User: What surface does this antibody Fv cover on its target, the CRISPR-associated endoribonuclease Cas2 from Desulfobacterales?
Target sequence: MPRKNTYIISYDISKDRQRARAANTIKDYGIRVQKSVFECRVRPNAFLELMAKLEKIIDPKTDSVLGYLVCEACFKRKQAIGQNTVLEEEDFFVI
Starting design: VH: QVQLQQSGADLVRPGASVKLSCTASGFNVKNNIIHWVKQRPEQGLEWIGRIEALAGVTKYAPKFQDKATLTADTSSNTAYLQLSSLTSEDTAVYYCGRGVFLDSWGQGTTLTVSS VL: DIVMTQSQKLMSTSVGDRVSITCKASQIIDSYVAWYQQKPGQSPKPLIYLNSKRNTGVPDRFTGSGSGTDFTLTINNVQSDDLADYFCLQISLSTSTFGAGTKLELK

Structure prediction before any mutation:
């Protein structure tokens, strides 16, 4: 039985094209919850795969990606304020 | 271009400590994974550890847990490998590498520990 | 602690041959394997990442395959420039481990 972990991925990517490619890549692994924040419920090897793919997309001089492993009990206690609709913003902005 | 420039060869005595440097260009050490690898003469590669400076994470192979310390100085864009309590078994070439899968390698630093 | 075993330390081949270099993990790994080529006096050169993807500039005759515990680097139509040491590396979110290496030489 594969064990899945919850990862929070946040990125800071300067150029629109690279940012759209990154978002489209992350969508295969998780759900967008903010413009640059995804929740990914995947096995550790899938998370490693995702990080390797993002590394090839971003500009190593200006961009960053940060992933947090979140314990399941901690994740269940998250709180949200305001709108929490998932937005497919990056698909729409690819030029 | 992503490049890693390592410090020059060093000759040290047993029992001493040494700090090897790896200076990055074309990327920021803070935002990238840096690995360190050991290769003894005529031997294979051994993974020492990695540093993820942005995340504040270091990981070490068990063999190097009490031998190696990985640090980074973001102001000089340089990663460091400190080796303590040197013995003849620490005589090797030491490489730094960048990326999740070590897709860029420095030229290596030769360390000689002479009794 | 995962051990990566390259059971063949030395392999003899001829130009034009197909060679398979194996790497076996001590247990089923929840990680990926990469392959590196090293020639005397040089830094290792990345060949394969994520088990089967070629790094930029690596010829199509290099292919990686495998899953679970058994991983293989295959070199089709071996060239004299391919004579080198080959190392596998398992990379995980915790620690990583190299195989001991396989030297490929000319018969």
């Amino acid at each position: 039985m594969p064990r899945k972990n919850t990862y929070i991925i946040s990125y800071d990517i300067s150029k629109d094209r690279q940012r759209a490619r990154a978002a489209n890549t992350i969508k295969d692994y998780g759900i967008r919850v903010q413009k640059s924040v995804f929740e990914c419920r995947v096995r550790p090897n899938a998370f490693l795969e995702l990080m390797a793919k993002l590394e090839k997309i971003i500009d190593p001089k200006t961009d960053s990606v940060l992933g947090y492993l979140v314990c399941e009990a901690c994740f269940k206690r998250k709180q949200a304020i305001g709108q929490n609709t998932v937005l497919e913003e990056e698909d729409f902005f690819v030029i | 271009q992503v490049q890693l420039q390592q410090s020059g060869a060093d000759l040290v005595r047993p029992g001493a400590s040494v700090k090897l440097s790896c200076t990055a260009s074309g990327f920021n050490v803070k935002n990238n994974i840096i690995h360190w690898v050991k290769q003894r003469p005529e031997q294979g590669l051994e993974w020492i550890g990695r540093i993820e400076a942005l995340a504040g994470v270091t990981k070490y192979a068990p063999k190097f847990q009490d031998k190696a310390t990985l640090t980074a100085d973001t102001s000089s864009n340089t990663a460091y490998l400190q080796l303590s309590s040197l013995t003849s078994e620490d005589t090797a070439v030491y490489y730094c590498g960048r990326g999740v899968f070590l897709d860029s390698w420095g030229q290596g630093t030769t360390l000689t520990v002479s009794s | 602690d995962i051990v990566m075993t390259q059971s063949q330390k030395l392999m003899s081949t001829s130009v034009g041959d197909r060679v398979s270099i194996t790497c076996k993990a001590s247990q089923i790994i929840d990680s990926y394997v990469a392959w590196y080529q090293q020639k005397p006096g040089q830094s290792p050169k990345p060949l394969i990442y994520l088990n089967s993807k070629r790094n930029t500039g690596v010829p199509d005759r290099f292919t990686g395959s495998g899953s679970g515990t058994d991983f293989t680097l295959t070199i089709n139509n071996v060239q004299s420039d391919d004579l080198a040491d080959y190392f596998c590396l398992q990379i995980s979110l915790s620690t990583s481990t190299f195989g001991a290496g396989t030297k490929l030489e000319l018969k």

Reply: It covers the helix from P44 to K56 and the stretch beyond, around P60, K61 and S64. Target residues have no prefix, while H: and L: mark the antibody's heavy and light chains, each numbered sequentially. Every structure and binding effect here is computed, not measured.

User: H:G26 grazes P60 and K61, while L:Y32 rests against N45, L48 and E49. Is H:G26S/L:Y32G likely to reinforce the interaction?

Reply: No, it is likely left as is, and the starting design remains the running best. Serine sits much as glycine did, L:G32 only brushes L48, and H:N31 gains a hydrogen bond to the D63 backbone. The tyrosine may be dispensable, or its loss may be offset.

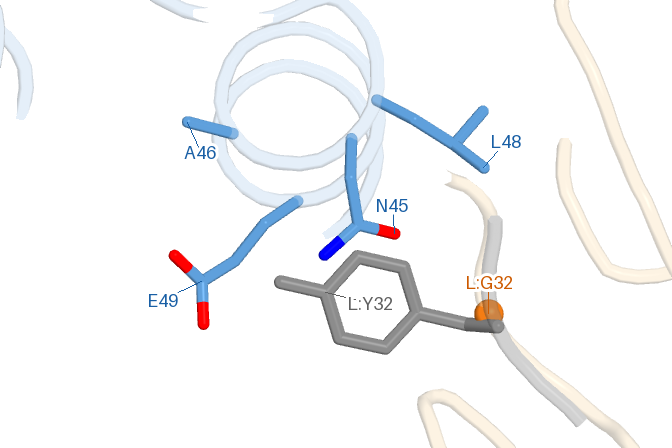
L:Y32G beside N45, A46, L48 and E49, with the old side chain gray, the new one orange and target residues blue. Only one of the repeated predictions is pictured each time, with dashes for its possible hydrogen bonds; a bond that most other predictions lack is treated as absent in the text.

User: L:N55 hardly reaches K56, and L:I91 just brushes L48. Does L:N55Q/L:I91V bind worse than the running best?

Reply: No, it is predicted to be better, and becomes the running best. Glutamine, one carbon longer, hydrogen-bonds to K56, and the smaller valine settles against L48. Either could account for the gain.

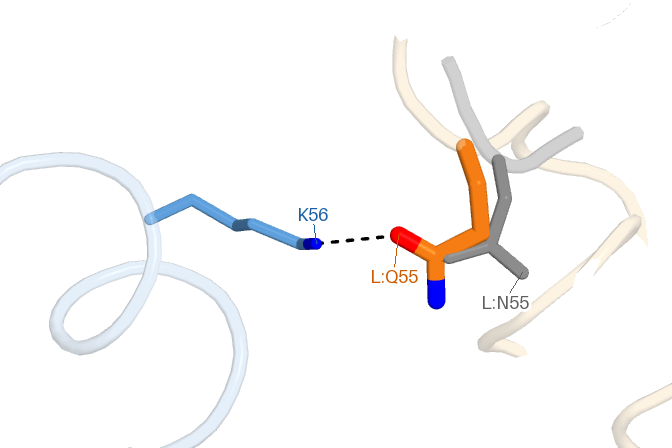
L:N55Q with the target's K56.

User: H:V100 lies against L48, A52 and E55, with a backbone hydrogen bond to E55. L:Y32 now touches N45 and E49. Does H:V100I/L:Y32H tighten or loosen binding?

Reply: It tightens it, by the look of the model, and both mutations carry forward. Isoleucine keeps valine's contacts and adds M51, while histidine meets N45 and L48. Fuller coverage of the helix's hydrophobic face plausibly helps, though the mutations share the credit.

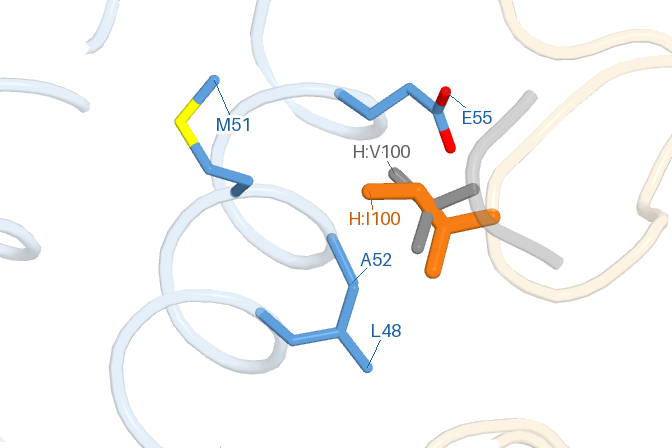
H:V100I among L48, M51, A52 and E55.

User: H:G26 skims P60 and K61, and L:S92 has no lasting target contact. Is binding worse or better with H:G26P/L:S92A?

Reply: Far worse, as predicted. Proline leans on K61, and alanine stays clear of the target. The contacts don't explain the drop, but proline's rigidity or the missing serine hydroxyl could disturb a loop.

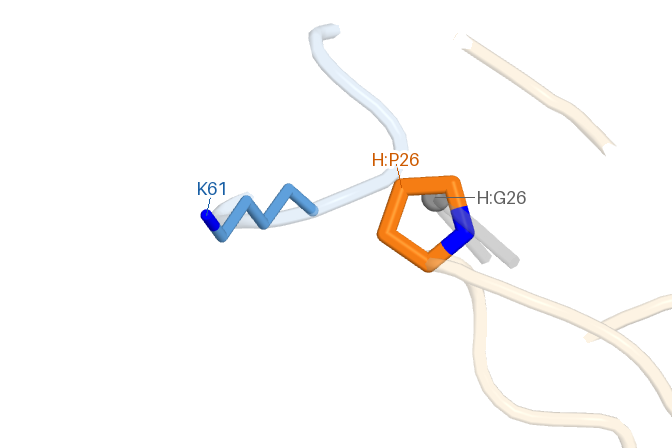
H:G26P next to K61.

User: L:Q55 hydrogen-bonds to K56, and L:L93 touches P44, N45 and L48. By your best estimate, does L:Q55E/L:L93M strengthen, weaken or preserve binding?

Reply: It preserves it, by this estimate, so the running best stands. Glutamate forms a salt bridge with K56. Methionine keeps P44 and L48 and makes a backbone hydrogen bond to N45, while L:H32 trades L48 for a hydrogen bond to E49. These look like even exchanges.

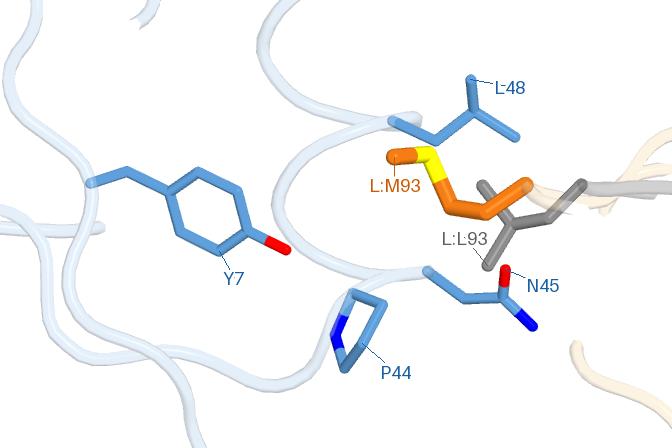
L:L93M with Y7, P44, N45 and L48.

User: H:I100 covers L48, M51, A52 and E55, and the framework residue L:Y49 lies against K56. Is H:I100L/L:Y49L likely to reinforce the interaction?

Reply: No, it is likely undermined, and badly. H:L100 keeps the backbone hydrogen bond to E55 but no longer nestles against that residue, and L:L49 scarcely reaches K56. Isoleucine's branching and tyrosine's broad ring may both fit better, and new heavy-chain contacts with P60, K61 and L66 don't compensate.

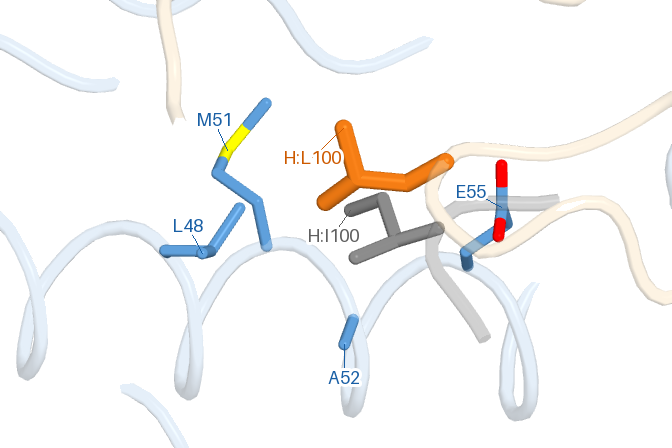
H:I100L among L48, M51, A52 and E55.

User: H:L54 grazes L66, and H:F101 sits on A52. Does H:L54Y/H:F101S bind worse than the running best?

Reply: Yes, the prediction is worse. Tyrosine meets L66 and hydrogen-bonds to Y68, but serine only skims A52 and E55. Uncovering the hydrophobic spot at A52 may cost more than a peripheral contact returns.

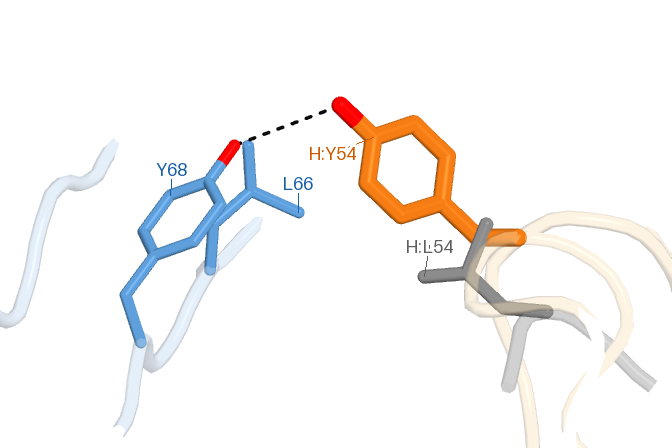
H:L54Y with L66 and Y68.

User: H:R98 lightly touches E55 and P60, while L:L50 rests against E49 and K53. Does H:R98H/L:L50V tighten or loosen binding?

Reply: It loosens it, going by the model. Histidine only brushes E55, and valine keeps E49 but loses K53. Shorter reach may matter, as may removing a positive charge near the acidic E55.

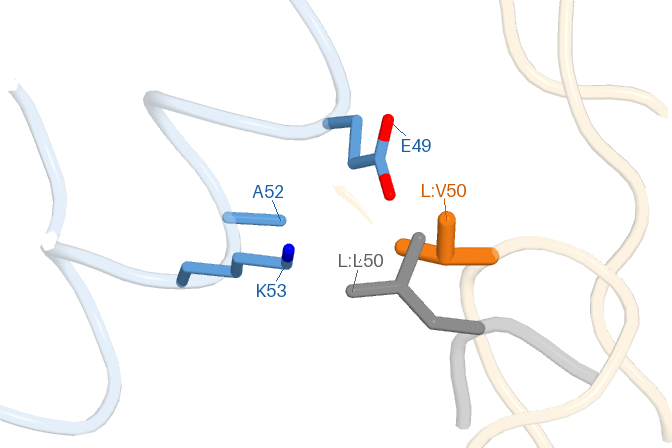
L:L50V beside E49, A52 and K53.

User: H:R98 is at the edge of E55 and P60, and L:V91 currently just grazes L48. Is binding worse or better with H:R98N/L:V91I?

Reply: It is expected to be worse. Asparagine makes no lasting contact, and the restored isoleucine grazes L48 as valine did. Losing arginine is common to this variant and the previous one, which hints at its value without isolating it.

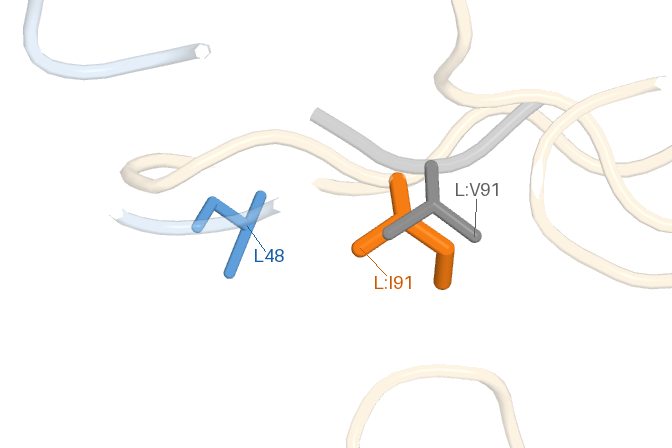
L:V91I next to L48.

User: H:G26 is faintly in touch with P60 and K61, and L:S92 is off the target. Would you estimate that H:G26A/L:S92H strengthens, weakens or preserves binding?

Reply: It weakens it greatly, by this estimate. No reliable bound arrangement emerges, so there are no contacts to interpret. Since serine was tolerated at H:26, suspicion leans toward replacing L:S92, which may support its loop.

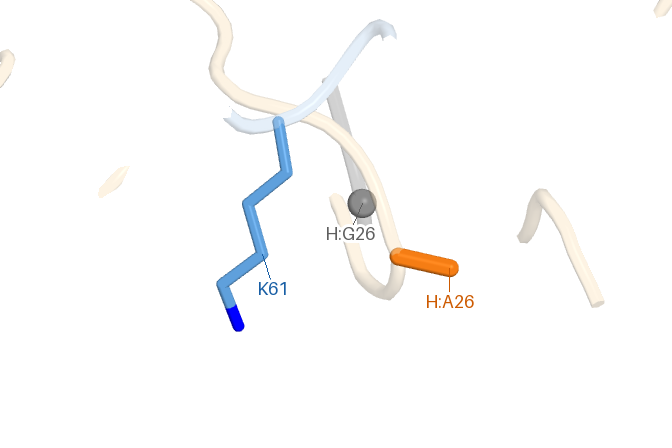
H:G26A near K61.

User: L:L50 meets E49 and K53, and L:V91 brushes L48. Is L:L50M/L:V91A likely to reinforce the interaction?

Reply: No, it is likely much undermined. Methionine keeps only E49, and alanine still brushes L48. The hydrogen bonds from L:D30 to N45 and L:Q55 to K56 disappear, while the heavy chain gains contacts with P60, K61 and L66. The Fv may be tilting away from its light-chain hold.

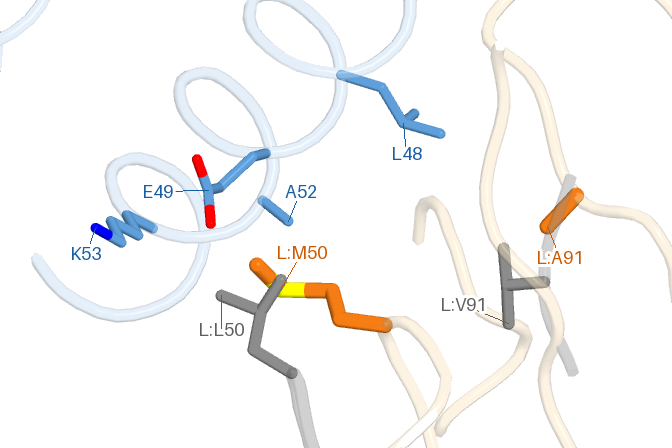
L:L50M/L:V91A with L48, E49, A52 and K53.

User: H:I100 spans L48, M51, A52 and E55, with L:Y49 against K56. Does H:I100Y/L:Y49E bind worse than the running best?

Reply: Yes, it is modelled as worse. Glutamate forms a salt bridge with K56, but H:Y100 loses the snug fit against E55, keeping the backbone hydrogen bond, and L:H32 loses L48. The bulky ring may fit poorly, or an exposed charge pair may not repay the loss of L:Y49.

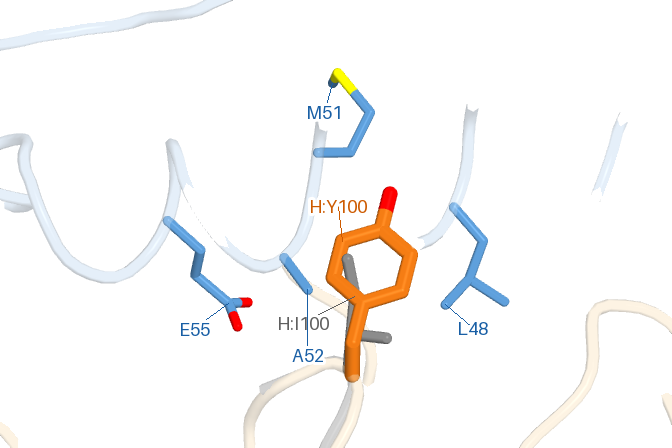
H:I100Y among L48, M51, A52 and E55.

User: With H:I100 on that same patch and L:L50 against E49 and K53, does H:I100K/L:L50I tighten or loosen binding?

Reply: It loosens it sharply, by the look of the prediction, which yields no trustworthy placement on the target. Putting a charge against L48, M51 and A52 is a plausible cause, although the change at L:50 may contribute.

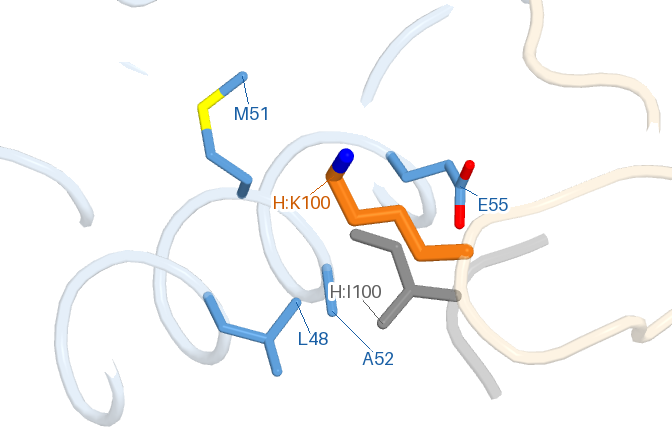
H:I100K with L48, M51, A52 and E55.

User: Starting again from H:I100 on the helix face and L:Y49 on K56, is binding worse or better with H:I100M/L:Y49E?

Reply: Worse, as computed. The salt bridge to K56 forms again. Methionine keeps L48, M51, A52 and the backbone hydrogen bond but, like leucine and tyrosine, loses the close fit against E55. That suggests beta-branching suits H:100, though each of those variants also replaces L:Y49.

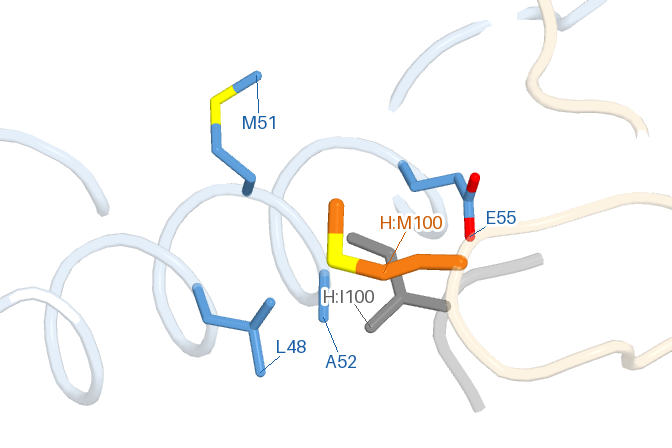
H:I100M among L48, M51, A52 and E55.

User: H:F101 sits on A52, H:D103 forms a salt bridge with K56 close to the like-charged E55, and L:Y49 lies along K56. What is your estimate for H:F101Y/H:D103A/L:Y49N: stronger, weaker or preserved binding?

Reply: Much weaker, by this estimate. H:Y101 keeps A52, but H:A103 and L:N49 lose touch with the target, and L:Q55 drops its hydrogen bond. Stripping K56 of its partners probably outweighs any relief from repulsion with E55.

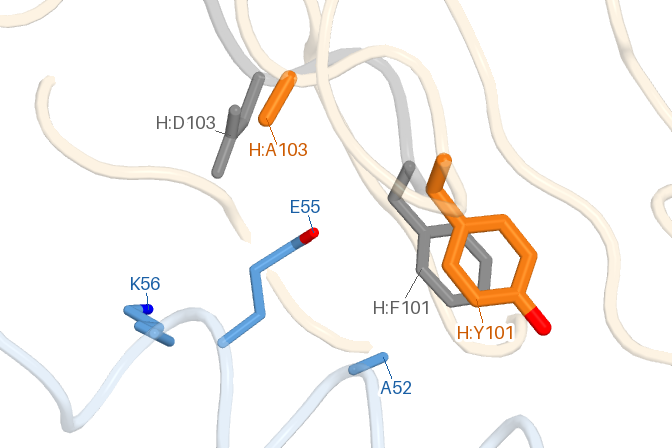
H:F101Y/H:D103A with A52, E55 and K56.

User: H:L54 skims L66, while L:I29 and L:N51 have no lasting target contact. Is H:L54G/L:I29S/L:N51D likely to reinforce the interaction?

Reply: Yes, it is likely reinforced, and this becomes the running best. None of the new residues holds a contact, so the effect is probably indirect. H:F101 gains L48, L:L50 moves from K53 to A52, and L:D30 gains P44 while losing its hydrogen bond to N45. The loops may seat better on the helix, but no single mutation can be credited.

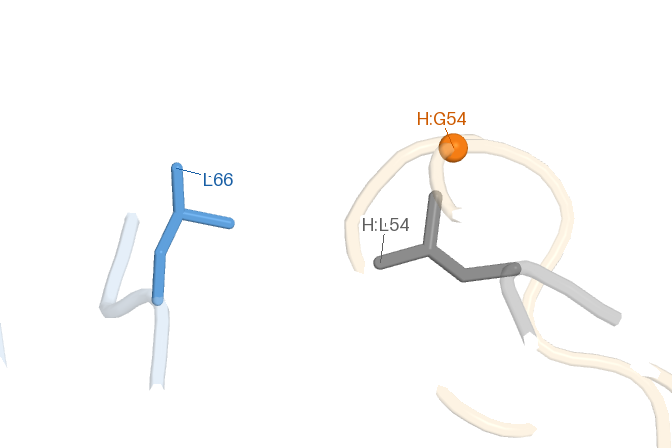
H:L54G near L66.

User: H:F101 now covers L48 and A52, and L:S31 brushes N45 and L48. Does H:F101H/L:S31Y bind worse than the running best?

Reply: Yes, it is predicted to be worse. Histidine only grazes A52, and tyrosine only grazes N45. As with serine earlier, a more polar residue at H:101 seems to cover this hydrophobic patch poorly.

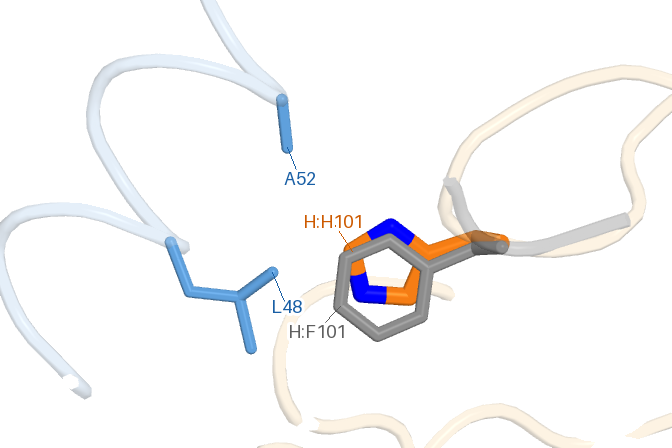
H:F101H beside L48 and A52.

User: H:G26 skims P60 and K61. L:D30 forms a salt bridge with R43 and touches P44 and N45, and L:L50 meets E49 and A52. Does H:G26D/L:D30F/L:L50F tighten or loosen binding?

Reply: It loosens it greatly, going by the model. H:D26 still skims the loop, L:F30 gives up the salt bridge and its other contacts for P2, and L:F50 keeps only E49. H:I100, H:F101 and L:V91 all lose L48, so the added rings may push the Fv off the helix.

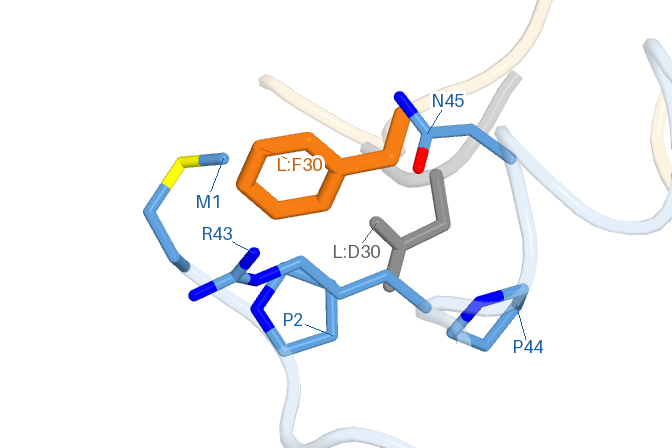
L:D30F with M1, P2, R43, P44 and N45.

User: Which design comes out best overall?

Reply: The one carrying H:L54G/H:V100I and L:I29S/L:Y32H/L:N51D/L:N55Q/L:I91V. It is predicted to bind far better than the start, with a confidently modelled interface.
Final sequence: VH: QVQLQQSGADLVRPGASVKLSCTASGFNVKNNIIHWVKQRPEQGLEWIGRIEAGAGVTKYAPKFQDKATLTADTSSNTAYLQLSSLTSEDTAVYYCGRGIFLDSWGQGTTLTVSS VL: DIVMTQSQKLMSTSVGDRVSITCKASQISDSHVAWYQQKPGQSPKPLIYLDSKRQTGVPDRFTGSGSGTDFTLTINNVQSDDLADYFCLQVSLSTSTFGAGTKLELK

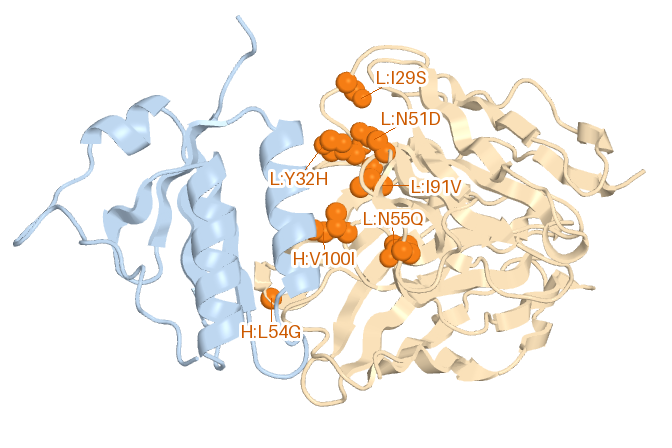
The whole final complex, with the target pale blue, the binder pale orange and side chains that differ from the start as orange spheres.

User: So what does this target want from a binder?

Reply: The predictions favor close hydrophobic coverage of L48, M51 and A52. That means beta-branched isoleucine at H:100, with its backbone hydrogen bond to E55, and phenylalanine at H:101. Around them sit valine at L:91, leucine at L:50, and leucine or methionine at L:93.

At the ends of the helix they favor polar partners. K56 is held by the charge of H:D103, the ring of L:Y49, and glutamine or glutamate at L:55, with H:R98 beside E55. At the other end, L:D30 pairs with R43 and L:H32 hydrogen-bonds to the N45 backbone.

They disfavor charged, polar or differently shaped residues on the central patch, added rings at L:30 and L:50, and replacing L:Y49 or L:S92. Extra contacts toward P60, K61 and L66 don't rescue a poorer fit on the helix. Because the mutations come in groups, these single-position preferences remain inferences.